# Design review: a minibinder for pyrimidine/purine nucleoside phosphorylase

Target, pyrimidine/purine nucleoside phosphorylase from Enterobacteriaceae: MSELFEFDSTHIFFDGKVVLRDFYQNKTKVTMGFMATGEFKWLADKTERFIILSGCAYFILGDDIFSALKNSEITIPEGTVFTVKVSEPIDYRCYYG

Starting binder, 76 residues: MLEFNKRYIFKQTVHIYFSDGDKVTFDSKGSVTFYKDGKIYTEDEIINLSSSKVEEIKEILTKVQERFGALDFLIQ

Folding the sequences together gives this model.
């Protein structure tokens, strides 16, 4: 009976430690992401805007370090290589573009 | 060994990316596609999939299902 929201695709990385679930909202890709405890390096092919829903992590962009916890918003510019150091598993929403 | 004749059927496309560059995709119609050693294998072309890779896939899907509970697995 309940109306379930369904994602278009699920992407699983790092032996299941990172799970990205994608859908489109007004033709904009949105990811509901999960990262377990660990350290994960990424390249932003497009500008990424993270909205942290739970957990605790640090986003490292070159010399800049940003604490991330519930309601933190972090923008990663296109072309940036960044590292996410997760101390408490995070759930987040990410907008692209 | 998991034999993929007990197919994993999801309500969405599921991609698993491995550190060695291999990839497996389960589409929403129950098809399985493997990228291995620069080649693409469909379900009908998968004959001697490594038992260790199969177990690796099972372990990953189990972990993800435990965390989320709702990948909507259908085992036939």
């Amino acid at each position: 009976m309940s109306e379930l929201f369904e994602f278009d695709s699920t992407h699983i990385f790092f032996d299941g430690k990172v799970v990205l679930r994608d859908f489109y909202q007004n033709k904009t890709k949105v990811t509901m992401g999960f990262m377990a405890t660990g350290e994960f390096k990424w390249l932003a092919d497009k500008t990424e805007r993270f909205i942290i829903l739970s957990g605790c992590a640090y986003f490292i962009l070159g010399d800049d370090i940003f604490s991330a916890l519930k309601n933190s918003e972090i923008t990663i510019p296109e072309g940036t290589v960044f590292t996410v150091k997760v101390s408490e598993p995070i759930d987040y929403r990410c907008y692209y573009g | 060994m998991l034999e993929f004749n007990k197919r994993y059927i999801f309500k969405q496309t599921v991609h698993i990316y491995f550190s060695d560059g291999d990839k497996v995709t389960f589409d929403s119609k129950g098809s399985v596609t493997f990228y291995k050693d620069g080649k693409i294998y469909t379900e009908d072309e998968i004959i001697n999939l490594s038992s260790s890779k199969v177990e690796e896939i099972k372990e990953i899907l189990t972990k993800v299902q435990e965390r989320f509970g709702a990948l909507d697995f259908l085992i036939q």

The site comprises target strand residues D8 to F13, V19, R21, F34 and D91, with loop residues F7, F14, D15 and G16. The binder's second strand pairs with the target backbone at T10 and I12, extending the sheet. Its third helix lies across target I12, D15, V19 and F34.

Every structure and binding outcome described here is a computational prediction, not a measurement. Each trial changes the best binder so far, called the reference, which is initially the starting design.

## The paired strand and the helix

Trial 1 is Y17→W + V64→L + F68→H. Binder Y17 hydrogen-bonds to target H11 and rests on F13, while binder V64 covers target I12 and V19, and binder F68 covers target V19, R21 and F34. The result is a much poorer predicted binder. W17 keeps the tyrosine's contacts, but L64 and H68 both leave target V19, and binder R67 loses its salt bridge to target D91. Weaker hydrophobic packing under the helix is a likely cause.

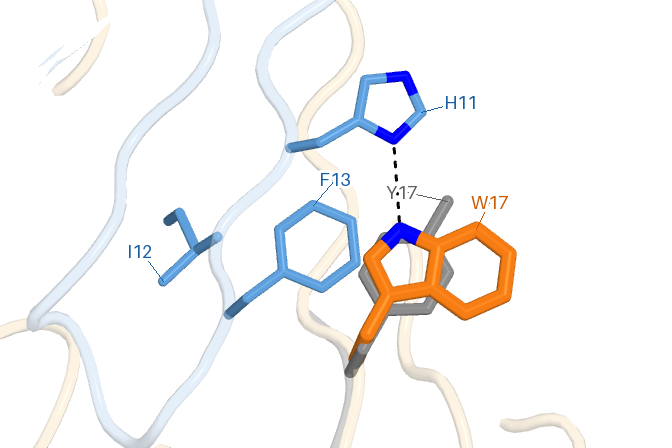
Y17→W beside target H11, I12 and F13, with the old side chain gray, the new one orange and target residues blue. Only one of the repeated predictions is pictured each time, with dashes for its possible hydrogen bonds; the discussion ignores those that don't recur across predictions.

Trial 2 makes Q12→N + F68→K. Binder Q12 lies against target F7 and S9 and hydrogen-bonds to T10, and binder F68 sits on the patch around target V19. This variant is a far poorer predicted binder, and it cannot be placed reliably on the target. Lysine would bring a positive charge to a hydrophobic patch beside target R21, although the shorter residue at 12 may also contribute.

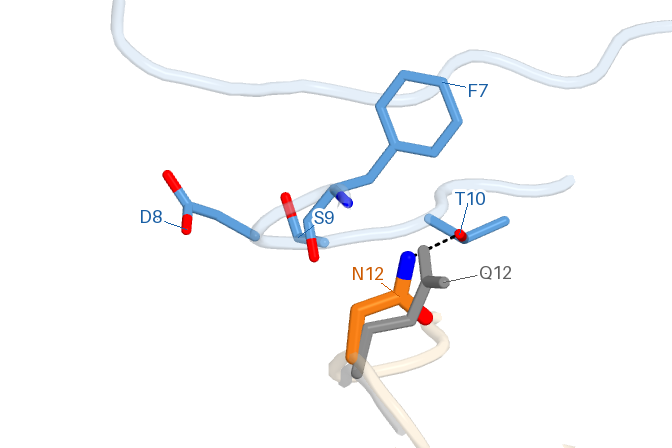
Q12→N near target F7, D8, S9 and T10.

In trial 3, V14→L + R67→I replaces a valine that grazes target T10 and I12, and an arginine that rests on target F34 and pairs with D91. A much poorer predicted binder results. L14 packs against target T10 and I12, but the binder shifts, putting I67 on target D15 and taking binder I60 and K63 off it. The arginine may help hold the helix in position.

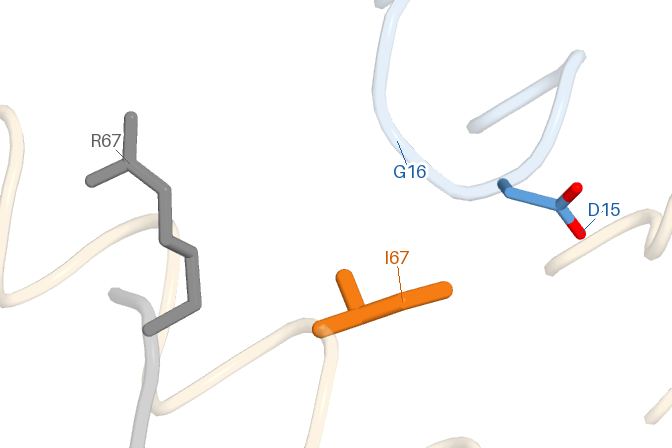
R67→I near target D15 and G16, with the old binder overlaid on the new pose.

## The loop before the strand and the helix near target D15

Trial 4 combines K11→P + Q12→E + Y17→K. Binder K11 only brushes target E6, binder Q12 meets target F7, S9 and T10, and binder Y17 spans target H11 and F13. The combination is a poorer predicted binder. E12 adds contact with target D8 and a salt bridge to R21, but K17 no longer engages target H11. That loss, or the backbone restriction from proline, may outweigh the new charge pair.

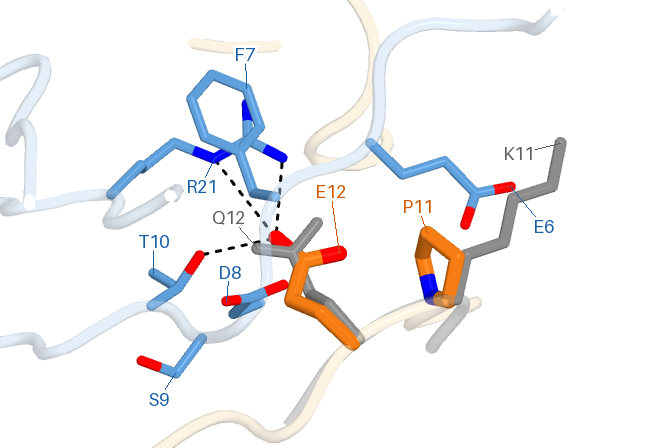
Q12→E and K11→P with target E6 to T10 and R21.

Trial 5 is I60→K + V64→A + L71→F. Binder I60 rests on target D15, binder V64 covers target I12 and V19, and binder L71 has no stable partner. This is a poorer predicted binder than the reference. In a shifted pose, K60 forms a salt bridge with target D15 and F71 reaches target T10. However, A64 hardly meets target I12 and binder R67 leaves target F34, suggesting that alanine is too small to seat the helix.

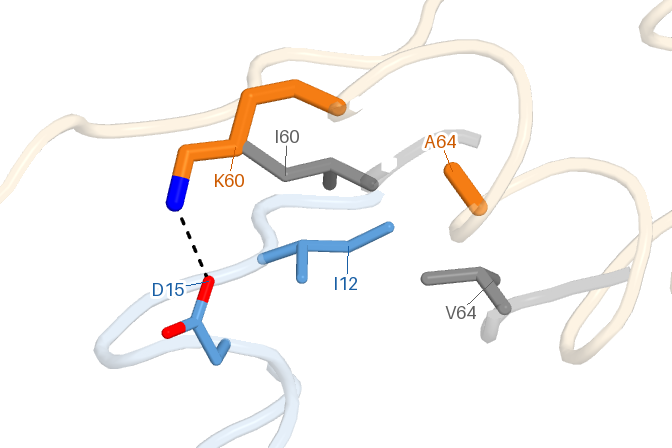
I60→K and V64→A near target I12 and D15, with the old binder overlaid on the new pose.

Trial 6, Q12→D + D22→E, alters the glutamine beside target F7, S9 and T10, along with an aspartate that makes no lasting target contact. It is about as good a predicted binder as the reference, which is kept. D12 retains those neighbors and adds target D8 and a hydrogen bond to the T10 backbone, while E22 stays clear. Extra contacts at this loop do not necessarily bring a gain.

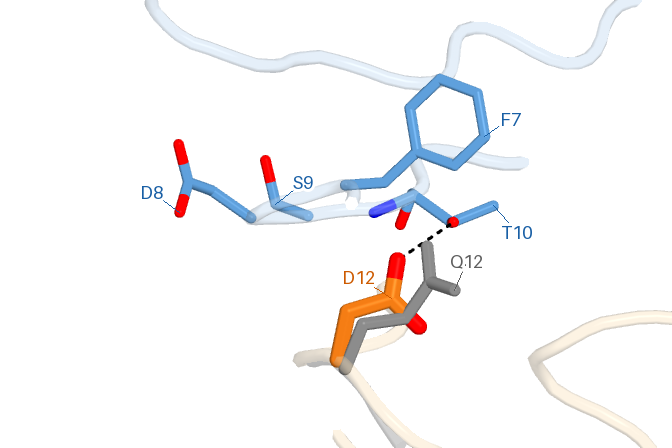
Q12→D with target F7, D8, S9 and T10.

Trial 7 pairs K11→E + R67→I, changing the lysine that skims target E6 and the arginine on target F34 and D91. The pair gives a poorer predicted binder. The pose moves, placing I67 on target D15 and G16, and binder S19 hydrogen-bonds to target D15 as binder I60 and K63 let go. The same kind of shift in trial 3 points to the lost arginine as the common cause.

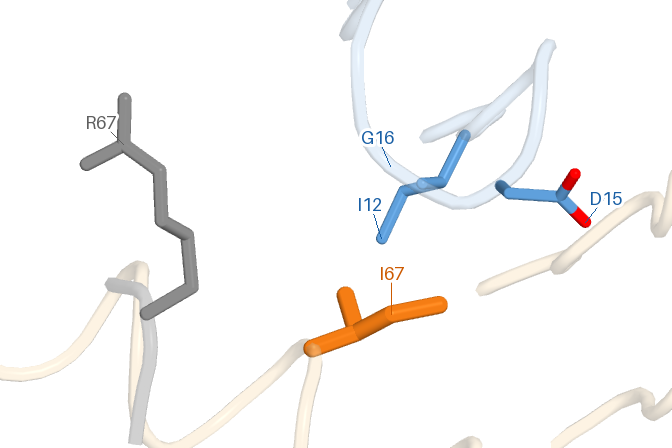
R67→I near target I12, D15 and G16, with the old binder overlaid on the new pose.

Trial 8 makes Q12→E + E56→K. Binder Q12 touches target F7, S9 and T10, and binder E56 sits near the like charge of target D15. The variant is a better predicted binder and becomes the reference. E12 forms a salt bridge with target R21, which binder F68 no longer touches, and K56 forms one with target D15. Turning repulsion into attraction plausibly helps, though neither change is tested alone.

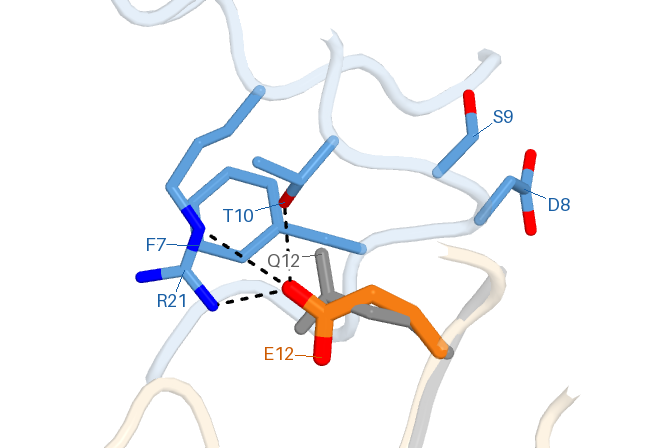
Q12→E with target F7 to T10 and R21.

Trial 9 is E12→S + L71→A + I75→M. Binder E12 lies along target F7 to T10 and pairs with R21. Binder L71 only grazes target T10 and R21, as binder I75 does target L4 and F5. Together these changes give a better predicted binder, and all are carried forward in the new reference.

The new side chains touch little or nothing, and binder K56 loosens from target D15. However, binder D72 now packs against and hydrogen-bonds to target T10, and binder F68 returns to target R21. Smaller residues at 12 and 71 may leave room for D72 to settle.

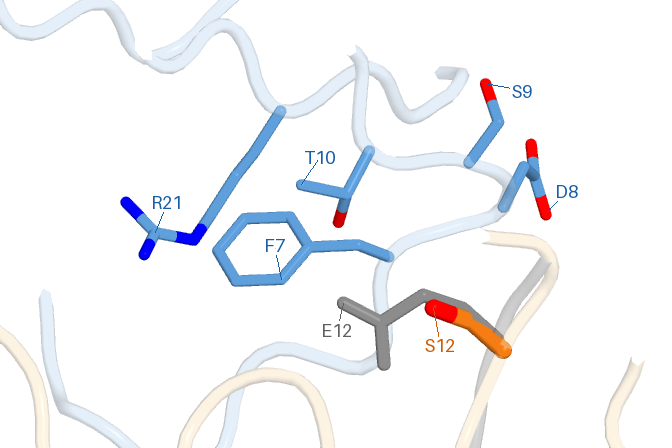
E12→S with target F7 to T10 and R21.

## The binder surface around target T10 and R21

Trial 10 introduces T13→P + A71→L. Binder T13 pairs through its backbone with target T10, and binder A71 lightly touches target R21. The outcome is a poorer predicted binder. P13 keeps the backbone bond, but L71 finds no stable partner and binder D72 loses target T10 and R21. Binder F73 reaches target F7, apparently without making up for that loss.

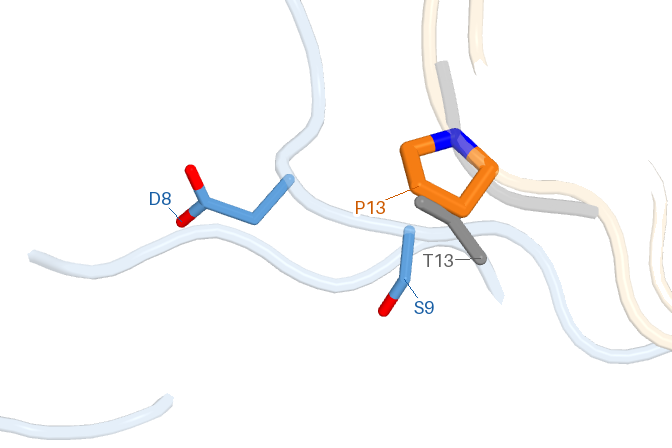
T13→P beside target D8 and S9.

In trial 11, S12→T + T33→I changes a serine that brushes target F7, D8 and T10, and a threonine with no steady target contact. The variant is neither a better nor a poorer predicted binder, so the reference stands. T12 hydrogen-bonds to the target backbone at F7 and D8, while I33 stays off the target. Either small hydroxyl side chain seems acceptable at 12.

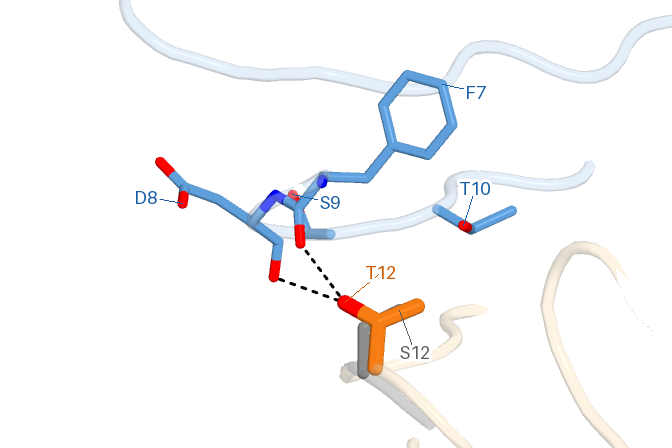
S12→T with target F7, D8, S9 and T10.

Trial 12 is T33→I + A71→L, at the noncontacting threonine and the alanine near target R21. It yields a poorer predicted binder. L71 just reaches target T10, and binder D72 again loses target T10 and R21. Since I33 appears harmless in trial 11, leucine at 71 is the likelier cause, perhaps by disturbing the loop that carries D72.

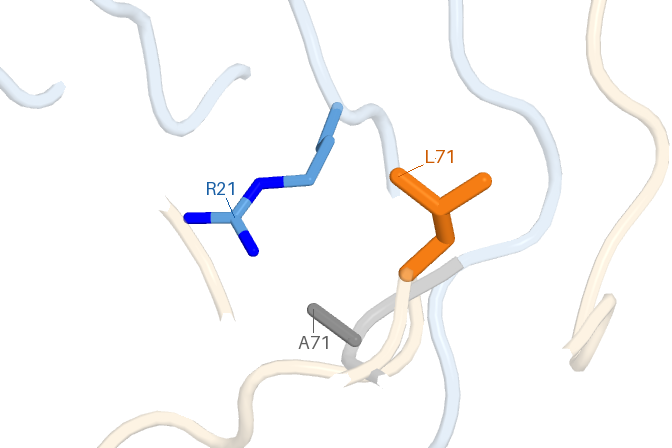
A71→L near target R21.

Trial 13 makes V14→D + K56→H. Binder V14 lightly touches target T10 and I12, and binder K56 barely reaches target D15. This is a far poorer predicted binder. D14 packs on target T10 and H56 hydrogen-bonds to target D15, but binder D72 disengages from target T10 and R21. Aspartate is a weak strand former and is costly to bury, which could explain the drop.

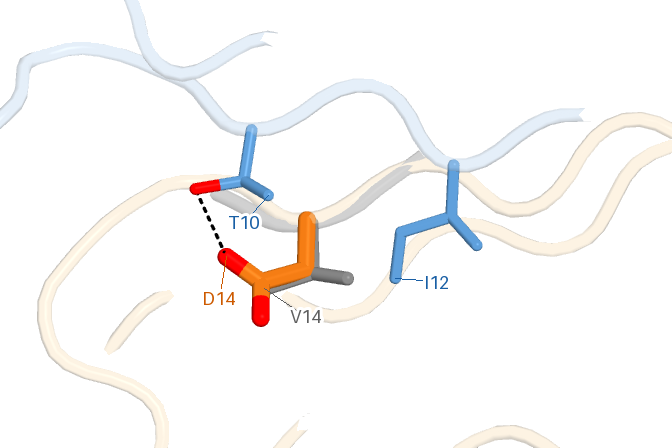
V14→D beside target T10 and I12.

Trial 14, S12→Q + K56→E, restores the starting residues where the reference has only faint contacts, near target F7, D8 and T10 and at target D15. The reversal is a poorer predicted binder. Q12 regains target F7, S9 and T10, while binder D72 loses its hold and E56 again faces target D15. Both competition for target T10 and charge repulsion may contribute.

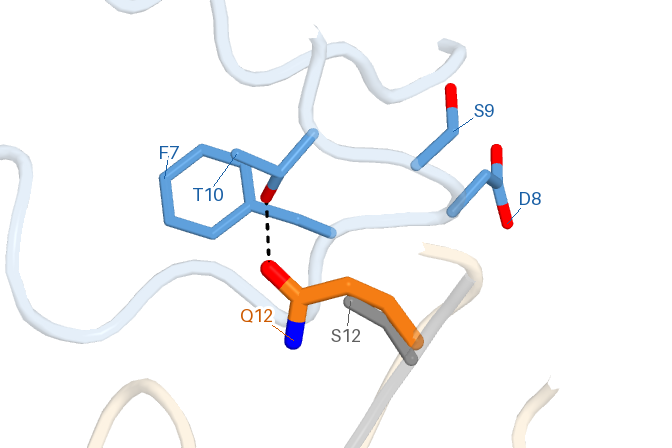
S12→Q with target F7, D8, S9 and T10.

Trial 15 is I16→V + D72→E. Binder I16 packs on target I12, while binder D72 hydrogen-bonds to target T10 and forms a salt bridge with R21. These conservative changes make a poorer predicted binder. V16 still meets target I12, but E72 only grazes target R21. The aspartate's length seems to matter as well as its charge, although the smaller valine may share the cost.

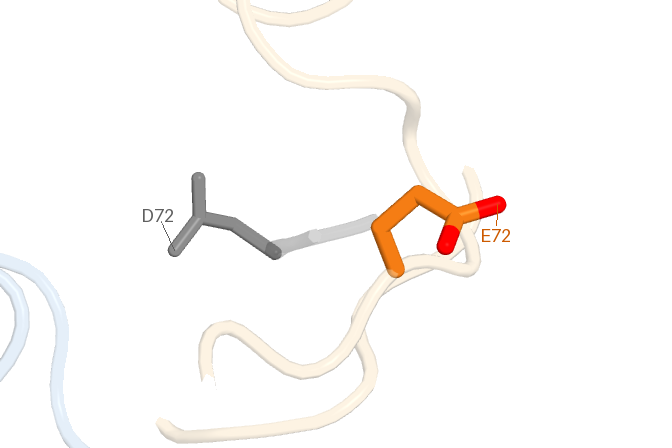
D72→E, with the old binder overlaid on the new pose and no target residue near enough to draw.

## The periphery and the strand–helix face

Trial 16 combines S12→D + D37→N + Y41→K. Binder S12 skims target F7, D8 and T10, and the other two residues have no lasting target contact. A far poorer predicted binder emerges, with no dependable placement. The contacts do not explain this, and D12 is tolerated on the starting design in trial 6. It might now repel binder D72, or losing Y41 might unsettle the binder's fold.

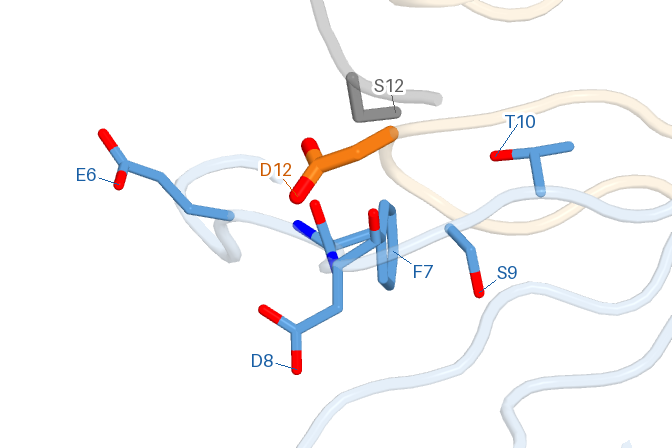
S12→D near target E6 to T10, with the variant overlaid on the reference's pose.

Trial 17 is Y17→N + K56→L + F68→N. Binder Y17 covers target H11 and F13, binder K56 grazes target D15, and binder F68 covers target V19, R21 and F34. The variant is a much poorer predicted binder. N17 keeps the strand pairing and target F13 but loses H11, L56 rests on target D15, and N68 scarcely touches target R21. Removing both aromatic rings probably sacrifices too much packing.

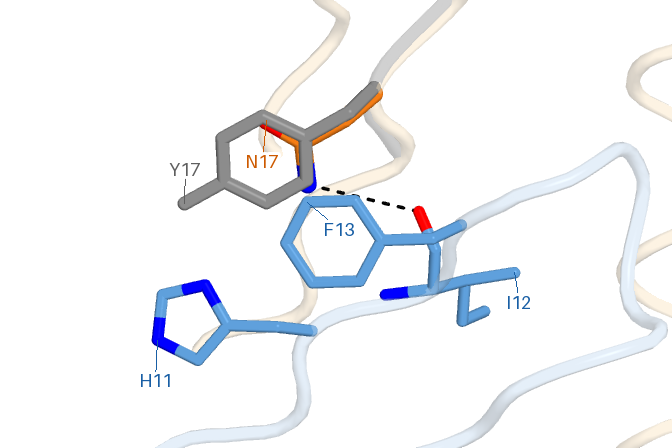
Y17→N beside target H11, I12 and F13.

Trial 18 makes V14→N + I16→S + I60→L. Binder V14 grazes target T10 and I12, binder I16 packs on target I12, and binder I60 rests on target D15. This proves a far poorer predicted binder, and its position on the target is uncertain. Polar residues at 14 and 16 probably weaken both the strand and its hydrophobic cover of target I12, though the role of L60 cannot be separated.

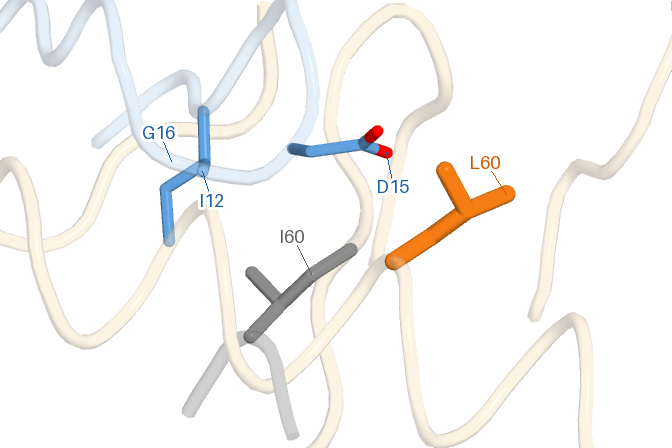
I60→L near target I12, D15 and G16, with the variant overlaid on the reference's pose.

## What this target wants

The best design comes from trial 9 and differs from the start by Q12→S + E56→K + L71→A + I75→M. It is a far better predicted binder than the starting design, with a confidently modelled interface.

Final binder: MLEFNKRYIFKSTVHIYFSDGDKVTFDSKGSVTFYKDGKIYTEDEIINLSSSKVEKIKEILTKVQERFGAADFLMQ

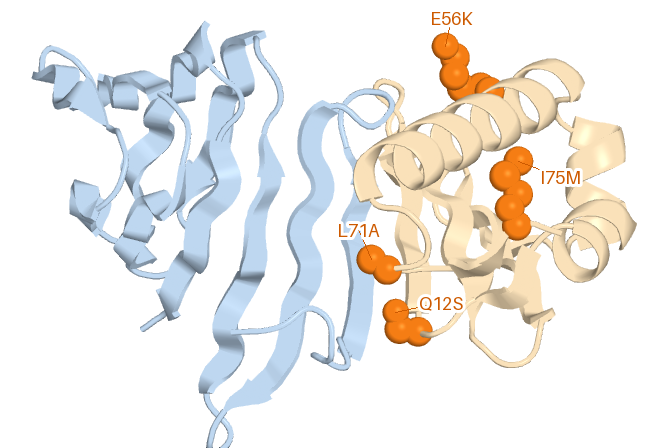
The final complex, with the target pale blue, the binder pale orange and side chains that differ from the start as orange spheres.

The predictions favor a binder strand that pairs with target T10 and I12 through the backbones of binder T13, H15 and Y17. They favor branched hydrophobic residues at binder 14 and 16, and an aromatic ring at 17 to cover target H11 and F13. On the helix, they favor I60 against target D15, V64 against target I12, R67 against target F34, and F68 across target V19, R21 and F34.

In the loops, the preferred arrangement is binder D72 bridging target T10 and R21, with alanine at 71 and serine or threonine at 12. Lysine at 56 avoids a like charge beside target D15, while M75 has no evident interface role.

The predictions argue against polar residues at binder 14, 16 or 68, isoleucine at 67, an acid at 56, and larger side chains at 71 or 72. Because every trial combines changes, these preferences are inferences, and the firmest are those that recur: keep F68 and R67, and preserve the reach of D72.